Minibinder design against a BON domain-containing protein

The site on this BON domain-containing protein posed a problem of mixed chemistry. Its exposed β-strands and neighbouring loops placed valine, isoleucine, cysteine and phenylalanine among charged side chains and backbone groups available for hydrogen bonding. A binder had to cover the nonpolar surface while giving partners to the polar groups it took out of water.

Target sequence: MYMPWPLPDENWFADTSRQPEPDHEDLRLEALVAQRLSIDWTTRRQQITVAVQNRVVILAGVVSNANARQVAADLAYDVPGVFDICNTLRLSGPRRSHR

Starting minibinder, 87 residues: SPPIEDRIQIFVEKEGYGLYYVKITIENITEEEAEEIERRLEERFGGNVRIAKLKDILSIHAHNISKKEVEEIIRIVKEVLEEYENQ

Modelled complex:
């Protein structure tokens, strides 16, 4: 009985329909933002989803305190090459006014 | 789905004489709505408007645009959302 190597993941060529190619700089920025959030004491235990497209960072999820929400935005914005931030993080508990 | 006005947040800020920054965040967006908004904004503005999407959130950003251009971006977004509201 033979156990051949796994075949390559075929989704890379099955995705040739009109789907856009990933932007490598956006992927790099996403990784850098996620890394900073995972290291920083204020954000590392928060469940924050990060996406980057056209150099715009979207932050989504629910965080436990307002400081974590603000620090996440500050860390993302400070990554060189980020054009803008969309901070959609919500606080657990009662709704807070925010600009 | 929620009413359109509850899905959109619009932030506009003056950046200079006759020039503005706009940020529009749209929640609960469908793939069809996002694709049509992207298509219309790309057609009208090209790369002068930046768009990002995460799941059901679409974010639209522009700097150094006129008041008329701000109004046009907002109009396009609202028109698309209204066109898909009954689907």
């Amino acid at each position: 009985m033979y156990m051949p190597w796994p075949l390559p993941d075929e989704n890379w060529f099955a995705d040739t329909s009109r789907q856009p190619e990933p932007d490598h700089e956006d992927l790099r920025l996403e990784a850098l933002v996620a890394q900073r959030l995972s290291i920083d004491w204020t954000t590392r235990r928060q469940q924050i989803t990060v996406a980057v497209q056209n150099r715009v960072v979207i932050l989504a999820g629910v965080v436990s305190n307002a400081n974590a929400r603000q620090v996440a935005a500050d860390l993302a914005y400070d990554v060189p090459g980020v054009f803008d931030i969309c901070n959609t993080l919500r606080l657990s508990g009662p709704r807070r006014s925010h600009r | 789905s929620p009413p359109i006005e509850d899905r959109i947040q619009i932030f506009v800020e003056k950046e200079g004489y006759g020039l503005y920054y706009v940020k529009i965040t749209i929640e609960n967006i469908t793939e069809e709505e996002a694709e049509e908004i992207e298509r219309r904004l790309e057609e009208r503005f090209g790369g002068n408007v930046r768009i990002a999407k995460l799941k059901d959130i679409l974010s639209i950003h522009a700097h150094n645009i006129s008041k008329k251009e701000v109004e046009e971006i907002i109009r396009i977004v609202k028109e698309v959302l209204e066109e898909y509201e009954n689907q």

All structures and effects on binding were computed rather than measured, and may be mistaken.

The starting binder met the target with its own β-sheet. In strand 2, Tyr21 hydrogen-bonded to target Asp84, Thr25 lay against Cys86, and Glu27 formed a salt bridge with Arg90. In strand 3, Ile51 and Lys53 made backbone hydrogen bonds to target Asn54 and Gln53, while Arg50, Ala52 and Leu54 rested on the target surface. In strand 4, Ile57 met target Thr88, Ser59 met Cys86, His61 met Val56 and Asp84, and His63 met Phe83.

Each design carried binder mutations chosen by a script and was compared with its parent, the best design up to that point.

Design 1. Ala52 to Glu, in strand 3, was predicted to bind far more weakly, and the starting design remained the parent. The alanine methyl had sat against target Gln53, Val56 and Ile58, whereas the mutant could not be placed reliably on the target. A longer, charged side chain probably found neither room nor enough water beside those nonpolar residues.

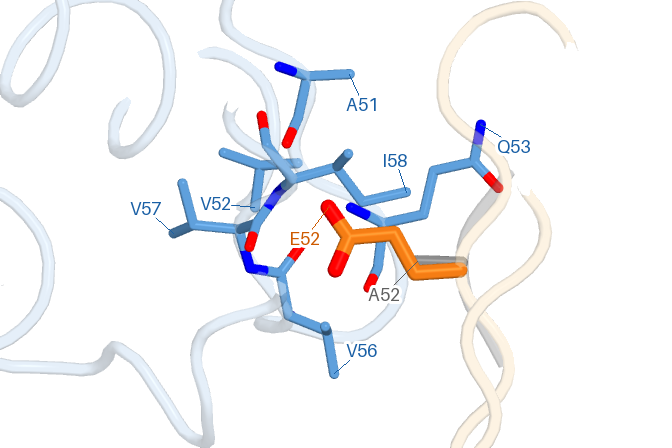
Ala52 to Glu laid onto the parent's pose near target Gln53, Val56 and Ile58, with the old side chain gray, the new one orange and target residues blue. Here and below, any dashes link polar atoms that lie close in one sampled model; only those that persist from model to model count as bonds in the text.

Design 2. His63 to Lys, in strand 4, scored far above the starting design and became the parent. Lysine kept histidine's contact with target Phe83 and added a hydrogen bond to its backbone, while binder Arg50 gained contact with target Val56. Lysine likely suited this spot because its flexible hydrocarbon chain could lie along the ring while its amine reached a backbone carbonyl.

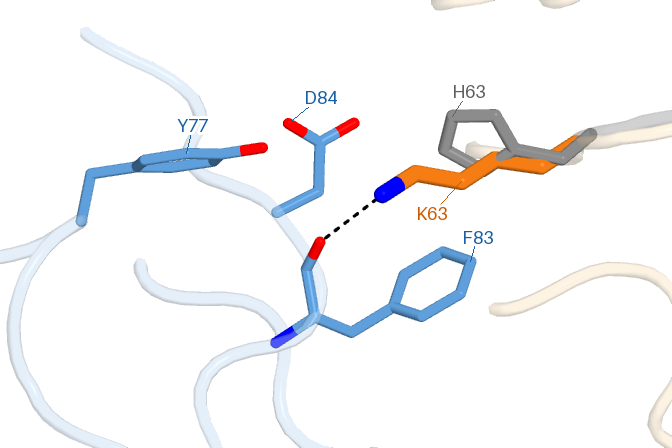
His63 to Lys, with target Tyr77, Phe83 and Asp84.

Design 3. Arg50 to Asn in strand 3, with Ile57 to Thr in strand 4, was predicted to be strongly deleterious and was dropped. Arg50 had hydrogen-bonded to the backbone of target Asn54 and lain against Asn54, Val56 and Phe83, while Ile57 had covered target Thr88. No dependable complex emerged. The shorter side chains may have covered too little surface, though their effects could not be separated.

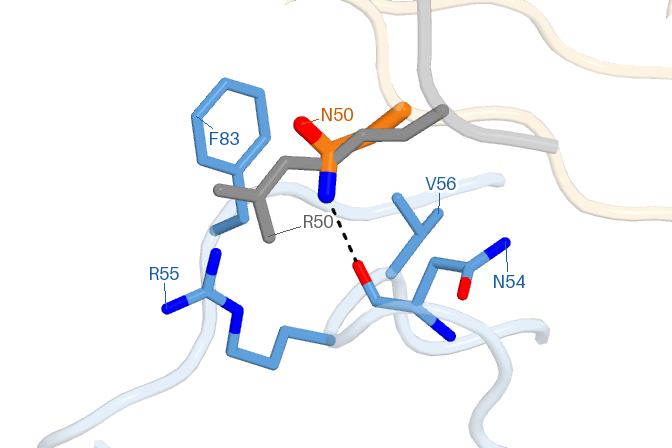
Arg50 to Asn, with target Asn54, Val56 and Phe83.

Design 4. Arg50 to Ile and Ala52 to Leu, both in strand 3, scored far below the parent and were discarded. The binding arrangement became uncertain. Isoleucine could not supply a side-chain hydrogen bond to target Asn54, and leucine may have crowded target Val56 and Ile58, where alanine had fitted. Either could explain the loss.

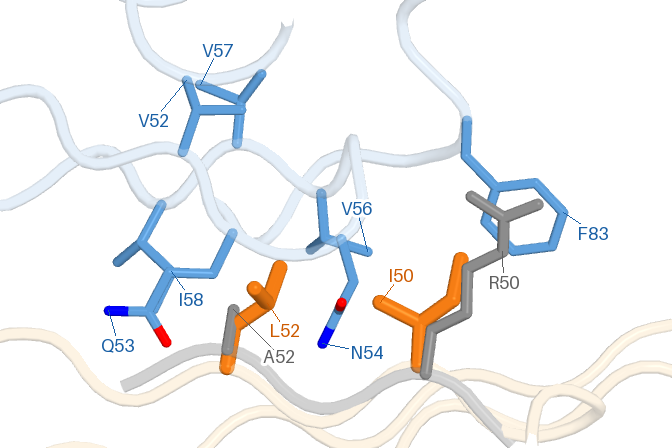
Arg50 to Ile and Ala52 to Leu laid onto the parent's pose, with target Asn54, Val56, Ile58 and Phe83.

Design 5. Glu42 to Lys in helix 1, with Ser59 to Ala in strand 4, was predicted to bind more tightly, and both mutations joined Lys63 in the new parent. Position 42 made no lasting target contact before or after. Ser59 had touched target Cys86, whereas Ala59 met both Cys86 and Ile58, and binder Ala52 regained contact with target Gln53. Removing a hydroxyl from a nonpolar patch was the likelier cause, although neither mutation was tested alone.

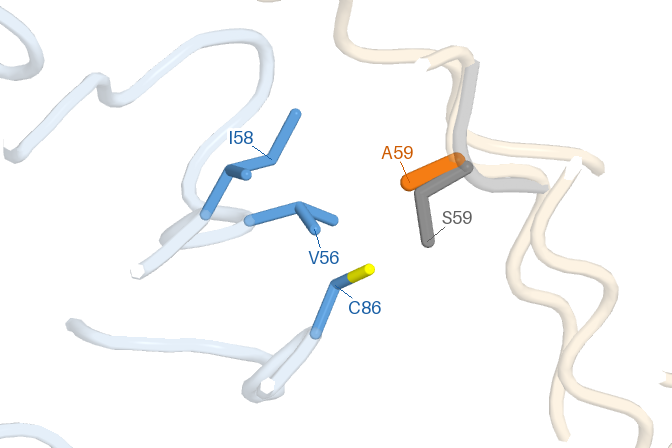
Ser59 to Ala, with target Val56, Ile58 and Cys86.

Design 6. Lys23 to Ile, in strand 2, was predicted to impair binding severely and was not kept. Lysine had only grazed target Asp84 and Ile85, yet the mutant had no well-defined placement. Such slight contacts did not explain so large an effect, though losing a positive charge near Asp84 may have contributed.

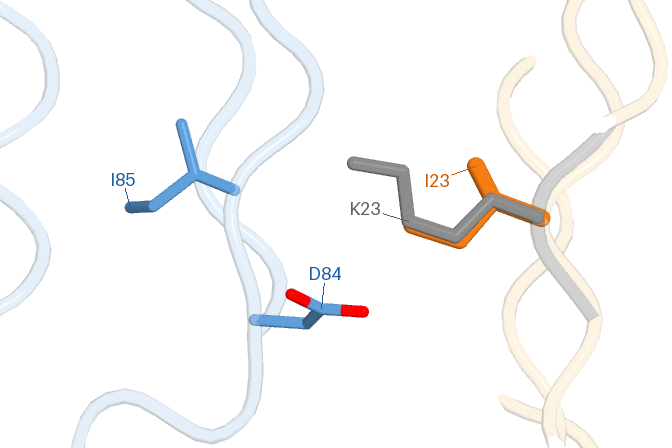
Lys23 to Ile laid onto the parent's pose, with target Asp84 and Ile85.

Design 7. Lys55 to Arg, in the loop after strand 3, was predicted to be neutral, so the parent stood. Lysine had made no persistent contact, while arginine touched target Thr49 and hydrogen-bonded to it. That bond may have only repaid the cost of displacing water and ordering a flexible side chain.

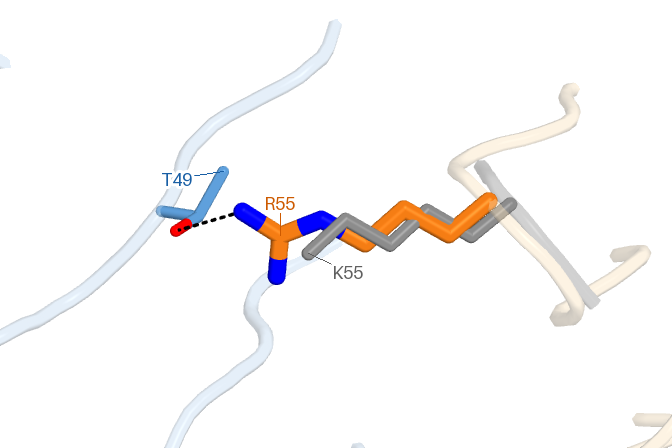
Lys55 to Arg, with target Thr49.

Design 8. Lys53 to Arg in strand 3, combined with Lys55 to Arg, scored about level with the parent and was not adopted. Arg55 again hydrogen-bonded to target Thr49, and position 53 kept its backbone bond to target Gln53. Both exchanges preserved the charge, which perhaps limited their effect.

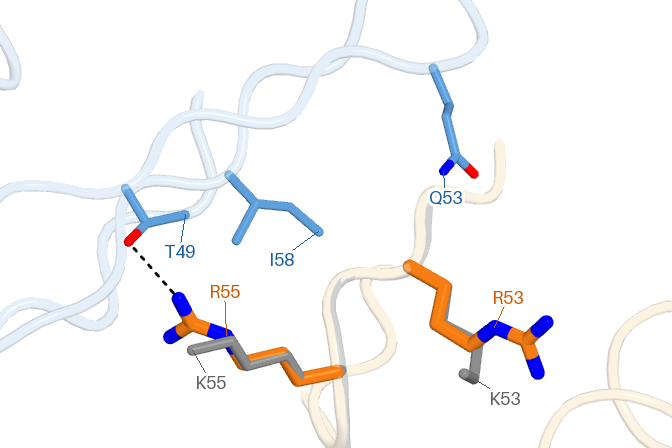
Lys53 to Arg and Lys55 to Arg, with target Thr49, Gln53 and Ile58.

Design 9. Lys23 to Arg in strand 2, with Arg50 to Asn in strand 3, was predicted to bind much more weakly and was dropped. Arg23 still brushed target Asp84, but no longer Ile85. Asn50 kept the hydrogen bond to the target's Asn54 backbone and the contacts with Asn54 and Phe83, but lost Val56. Both designs containing Asn50 had fared badly, suggesting that arginine's reach or charge mattered, although each carried a second mutation.

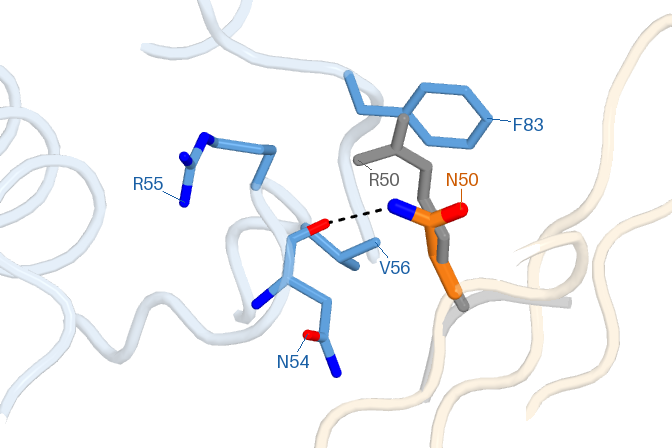
Arg50 to Asn, with target Asn54, Arg55, Val56 and Phe83.

Design 10. Thr25 to Ser in strand 2, with Ile51 to Asn in strand 3, scored below the parent and was set aside. Lacking threonine's methyl, Ser25 scarcely reached target Cys86, while Asn51 retained the backbone bond to target Asn54. Thinner cover of Cys86 could have been responsible, as could the loss of β-branched residues, which generally stabilize strands.

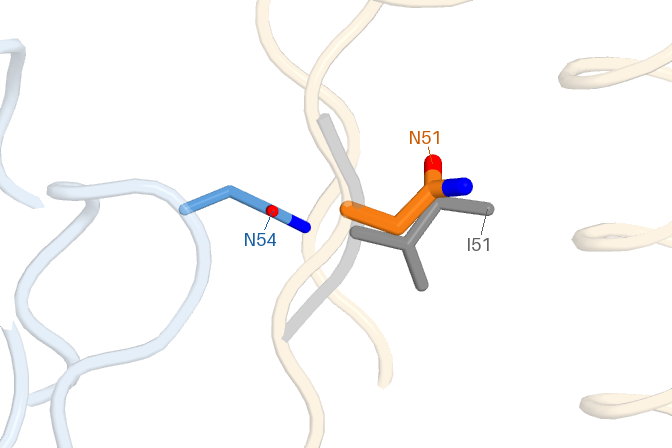
Ile51 to Asn, with target Asn54.

Design 11. Lys63 to Glu, in strand 4, was predicted to be deleterious, and lysine stayed. Glutamate still lay against target Phe83 but could not donate the hydrogen bond to its backbone. Binder His61 lost its bond to target Asp84 and its contact with Cys86, and binder Tyr21 shifted its packing from Asp84 to Phe83. Binder Lys23 gained a hydrogen bond to the target's Ile85 backbone and Ile57 reached target Ile58, apparently without compensating. Repulsion between the new carboxylate and Asp84 may have driven the rearrangement.

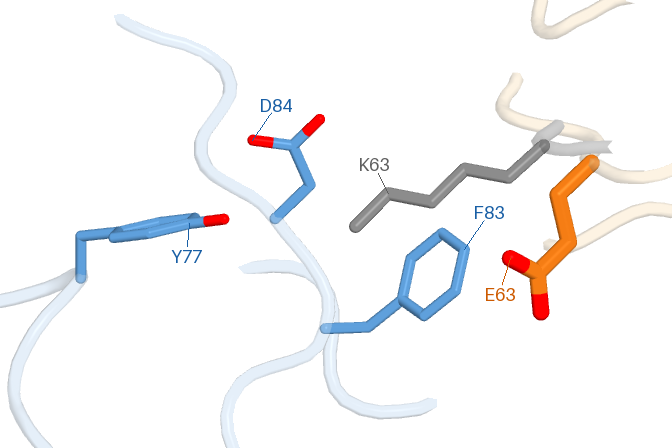
Lys63 to Glu, with target Tyr77, Phe83 and Asp84.

Design 12. Lys53 to Arg alone, in strand 3, was predicted to leave binding essentially unchanged and was not retained. The hydrogen bond to target Gln53 persisted, presumably because a backbone bond depended little on which basic side chain was attached.

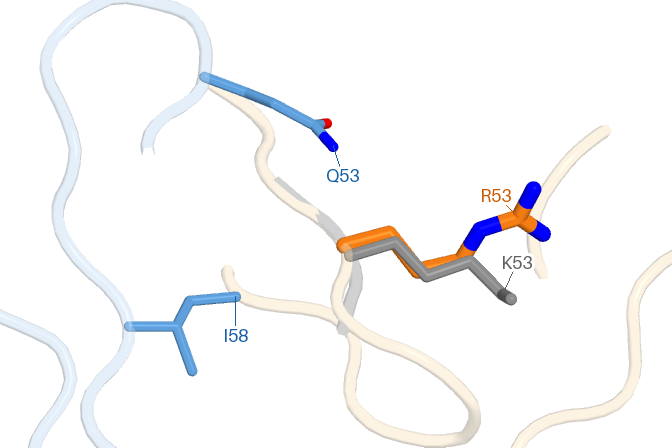
Lys53 to Arg, with target Gln53 and Ile58.

Design 13. Glu38 to Arg, in helix 1, scored about the same as the parent, which was kept. Neither side chain engaged the target, so the charge reversal was probably too distant to matter.

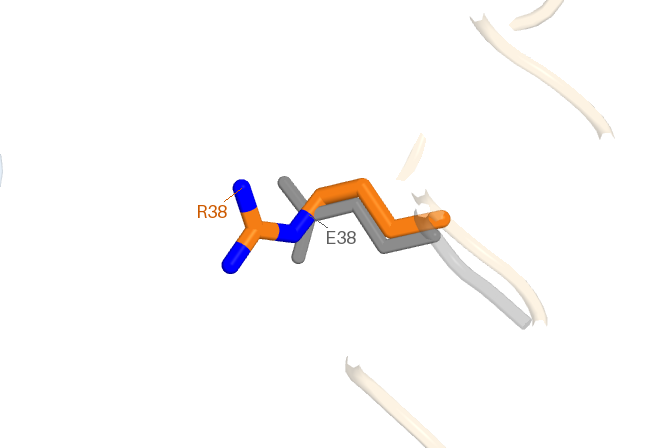
Glu38 to Arg, with no target residue close enough to be drawn.

Design 14. Val77 to Ala, in helix 2, was predicted to be neutral and was not carried forward. Both residues lay outside the interface, and the modelled binder apparently tolerated the smaller one.

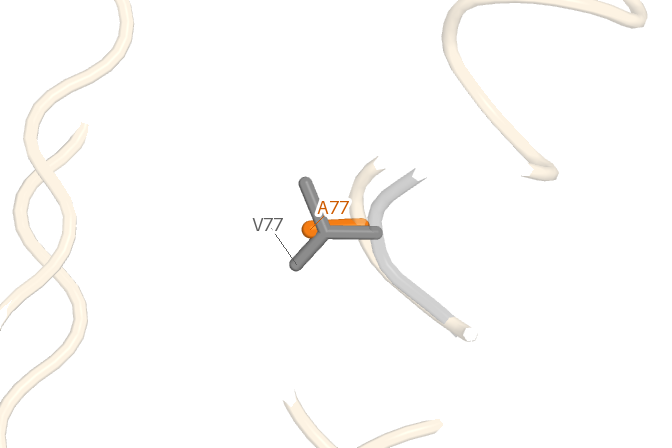
Val77 to Ala, with no target residue near enough to show.

Design 15. Glu85 to Arg, also in helix 2, was predicted to bind about as tightly as the parent and did not replace it. Like the charge reversal at position 38, it neither made nor broke a stable target contact.

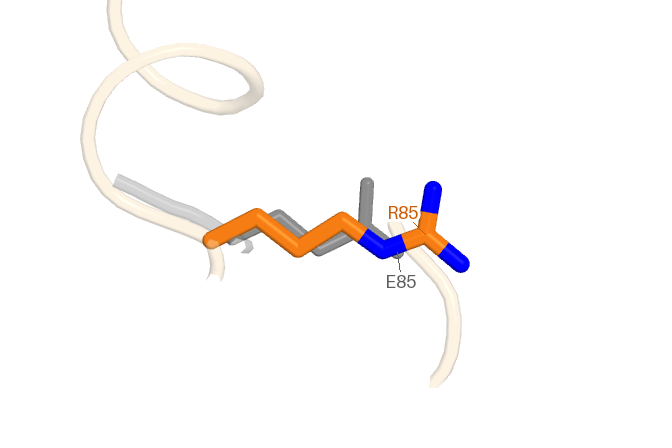
Glu85 to Arg, with no target residue within drawing range.

Design 16. Gln9 to Glu, in strand 1, had little predicted effect, and the parent stood. Glutamine had no regular partner on the target, and glutamate only skimmed His98 near the target's C-terminus, probably too lightly to count.

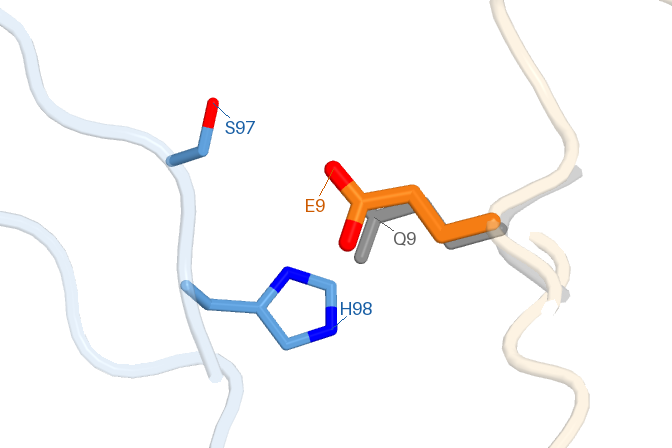
Gln9 to Glu, with target Ser97 and His98.

Design 17. Ile29 to Val in the loop after strand 2, with Lys53 to Arg in strand 3, scored on a par with the parent and was left behind. Position 29 stayed off the interface, and Arg53 again preserved the backbone bond to target Gln53.

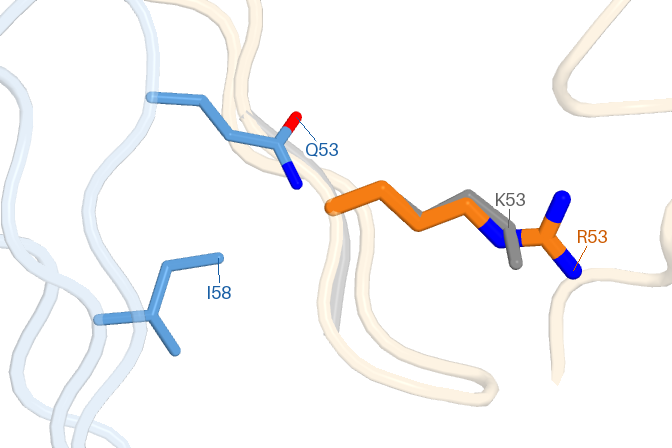
Lys53 to Arg, beside target Gln53 and Ile58.

Design 18. Ile60 to Val, in strand 4, was predicted neither to improve nor to impair binding and was not kept. Neither residue held a target contact. Because side chains alternate faces along a strand, position 60 presumably pointed into the binder while its neighbours Ala59 and His61 faced the target.

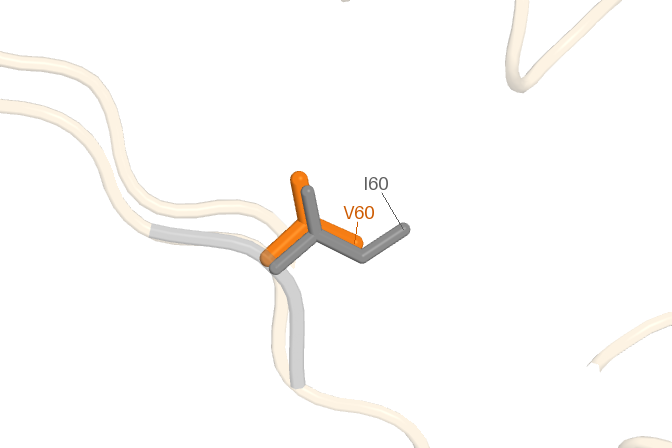
Ile60 to Val, with no target residue close enough to appear.

Design 19. Leu54 to Gln in strand 3, with Lys63 to Ile in strand 4, was predicted to impair binding greatly and was discarded. Leu54 had covered target Thr49, Ala51 and Ile58, and Lys63 had bonded to the backbone of target Phe83. The mutant yielded no trustworthy bound structure. A polar amide on a largely nonpolar patch and the loss of the lysine amine were both plausible causes.

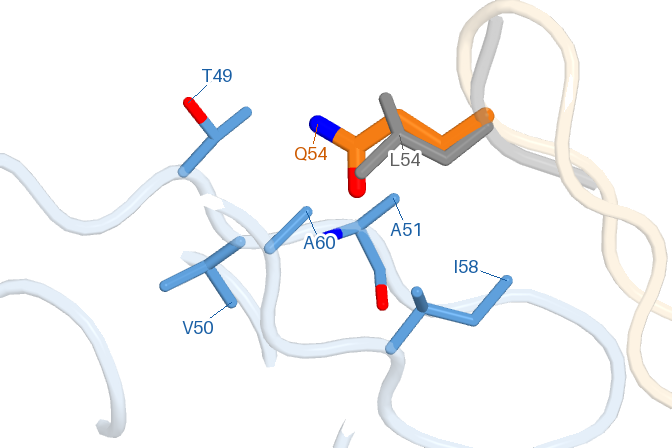
Leu54 to Gln laid onto the parent's pose, with target Thr49, Ala51 and Ile58.

The best overall was design 5, which carried Glu42 to Lys, Ser59 to Ala and His63 to Lys. It was predicted to bind far more tightly than the starting design, and its interface was modelled with confidence.

Final sequence: SPPIEDRIQIFVEKEGYGLYYVKITIENITEEEAEEIERRLKERFGGNVRIAKLKDILAIHAKNISKKEVEEIIRIVKEVLEEYENQ

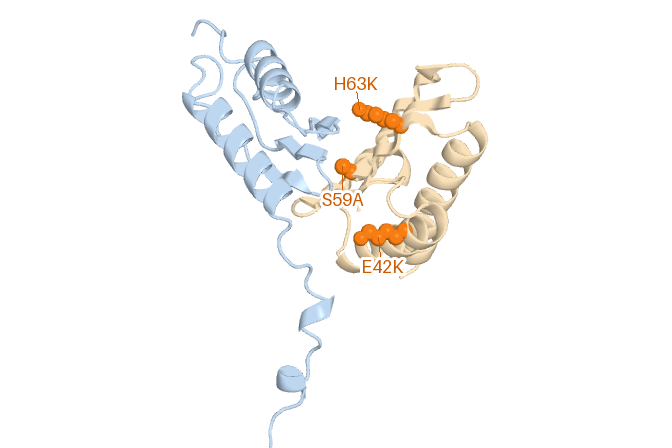
The whole final complex, with the target pale blue, the binder pale orange and side chains that differ from the start as orange spheres.

The predictions favored a binder sheet with small, nonpolar residues at its centre. Ala52 and Ala59 together covered target Val56, Ile58 and Cys86, flanked by the larger Leu54 over target Thr49, Ala51 and Ile58, Ile57 over Thr88, and Thr25 over Cys86. Backbone hydrogen bonds from binder positions 51 and 53 held target Asn54 and Gln53, with lysine or arginine serving equally at 53.

Around that centre, they favored side chains that combined packing with hydrogen-bond donation. The clearest case was Lys63 at target Phe83, which outscored both histidine and glutamate in single mutations. Lys23 near target Asp84 was also best retained, as was Arg50 at target Asn54, though the evidence for binder positions 25, 50, 51, 54, 57 and 59 came only from paired mutations. Binder Tyr21 and His61 bonded to target Asp84, and Glu27 paired with target Arg90, but these were never varied.

The predictions disfavored glutamate at binder positions 52 and 63, isoleucine at 23, and designs that enlarged Ala52, shortened Arg50 or made Leu54 or Ile57 polar. Single mutations in the helices and an added hydrogen bond to target Thr49 brought no predicted gain.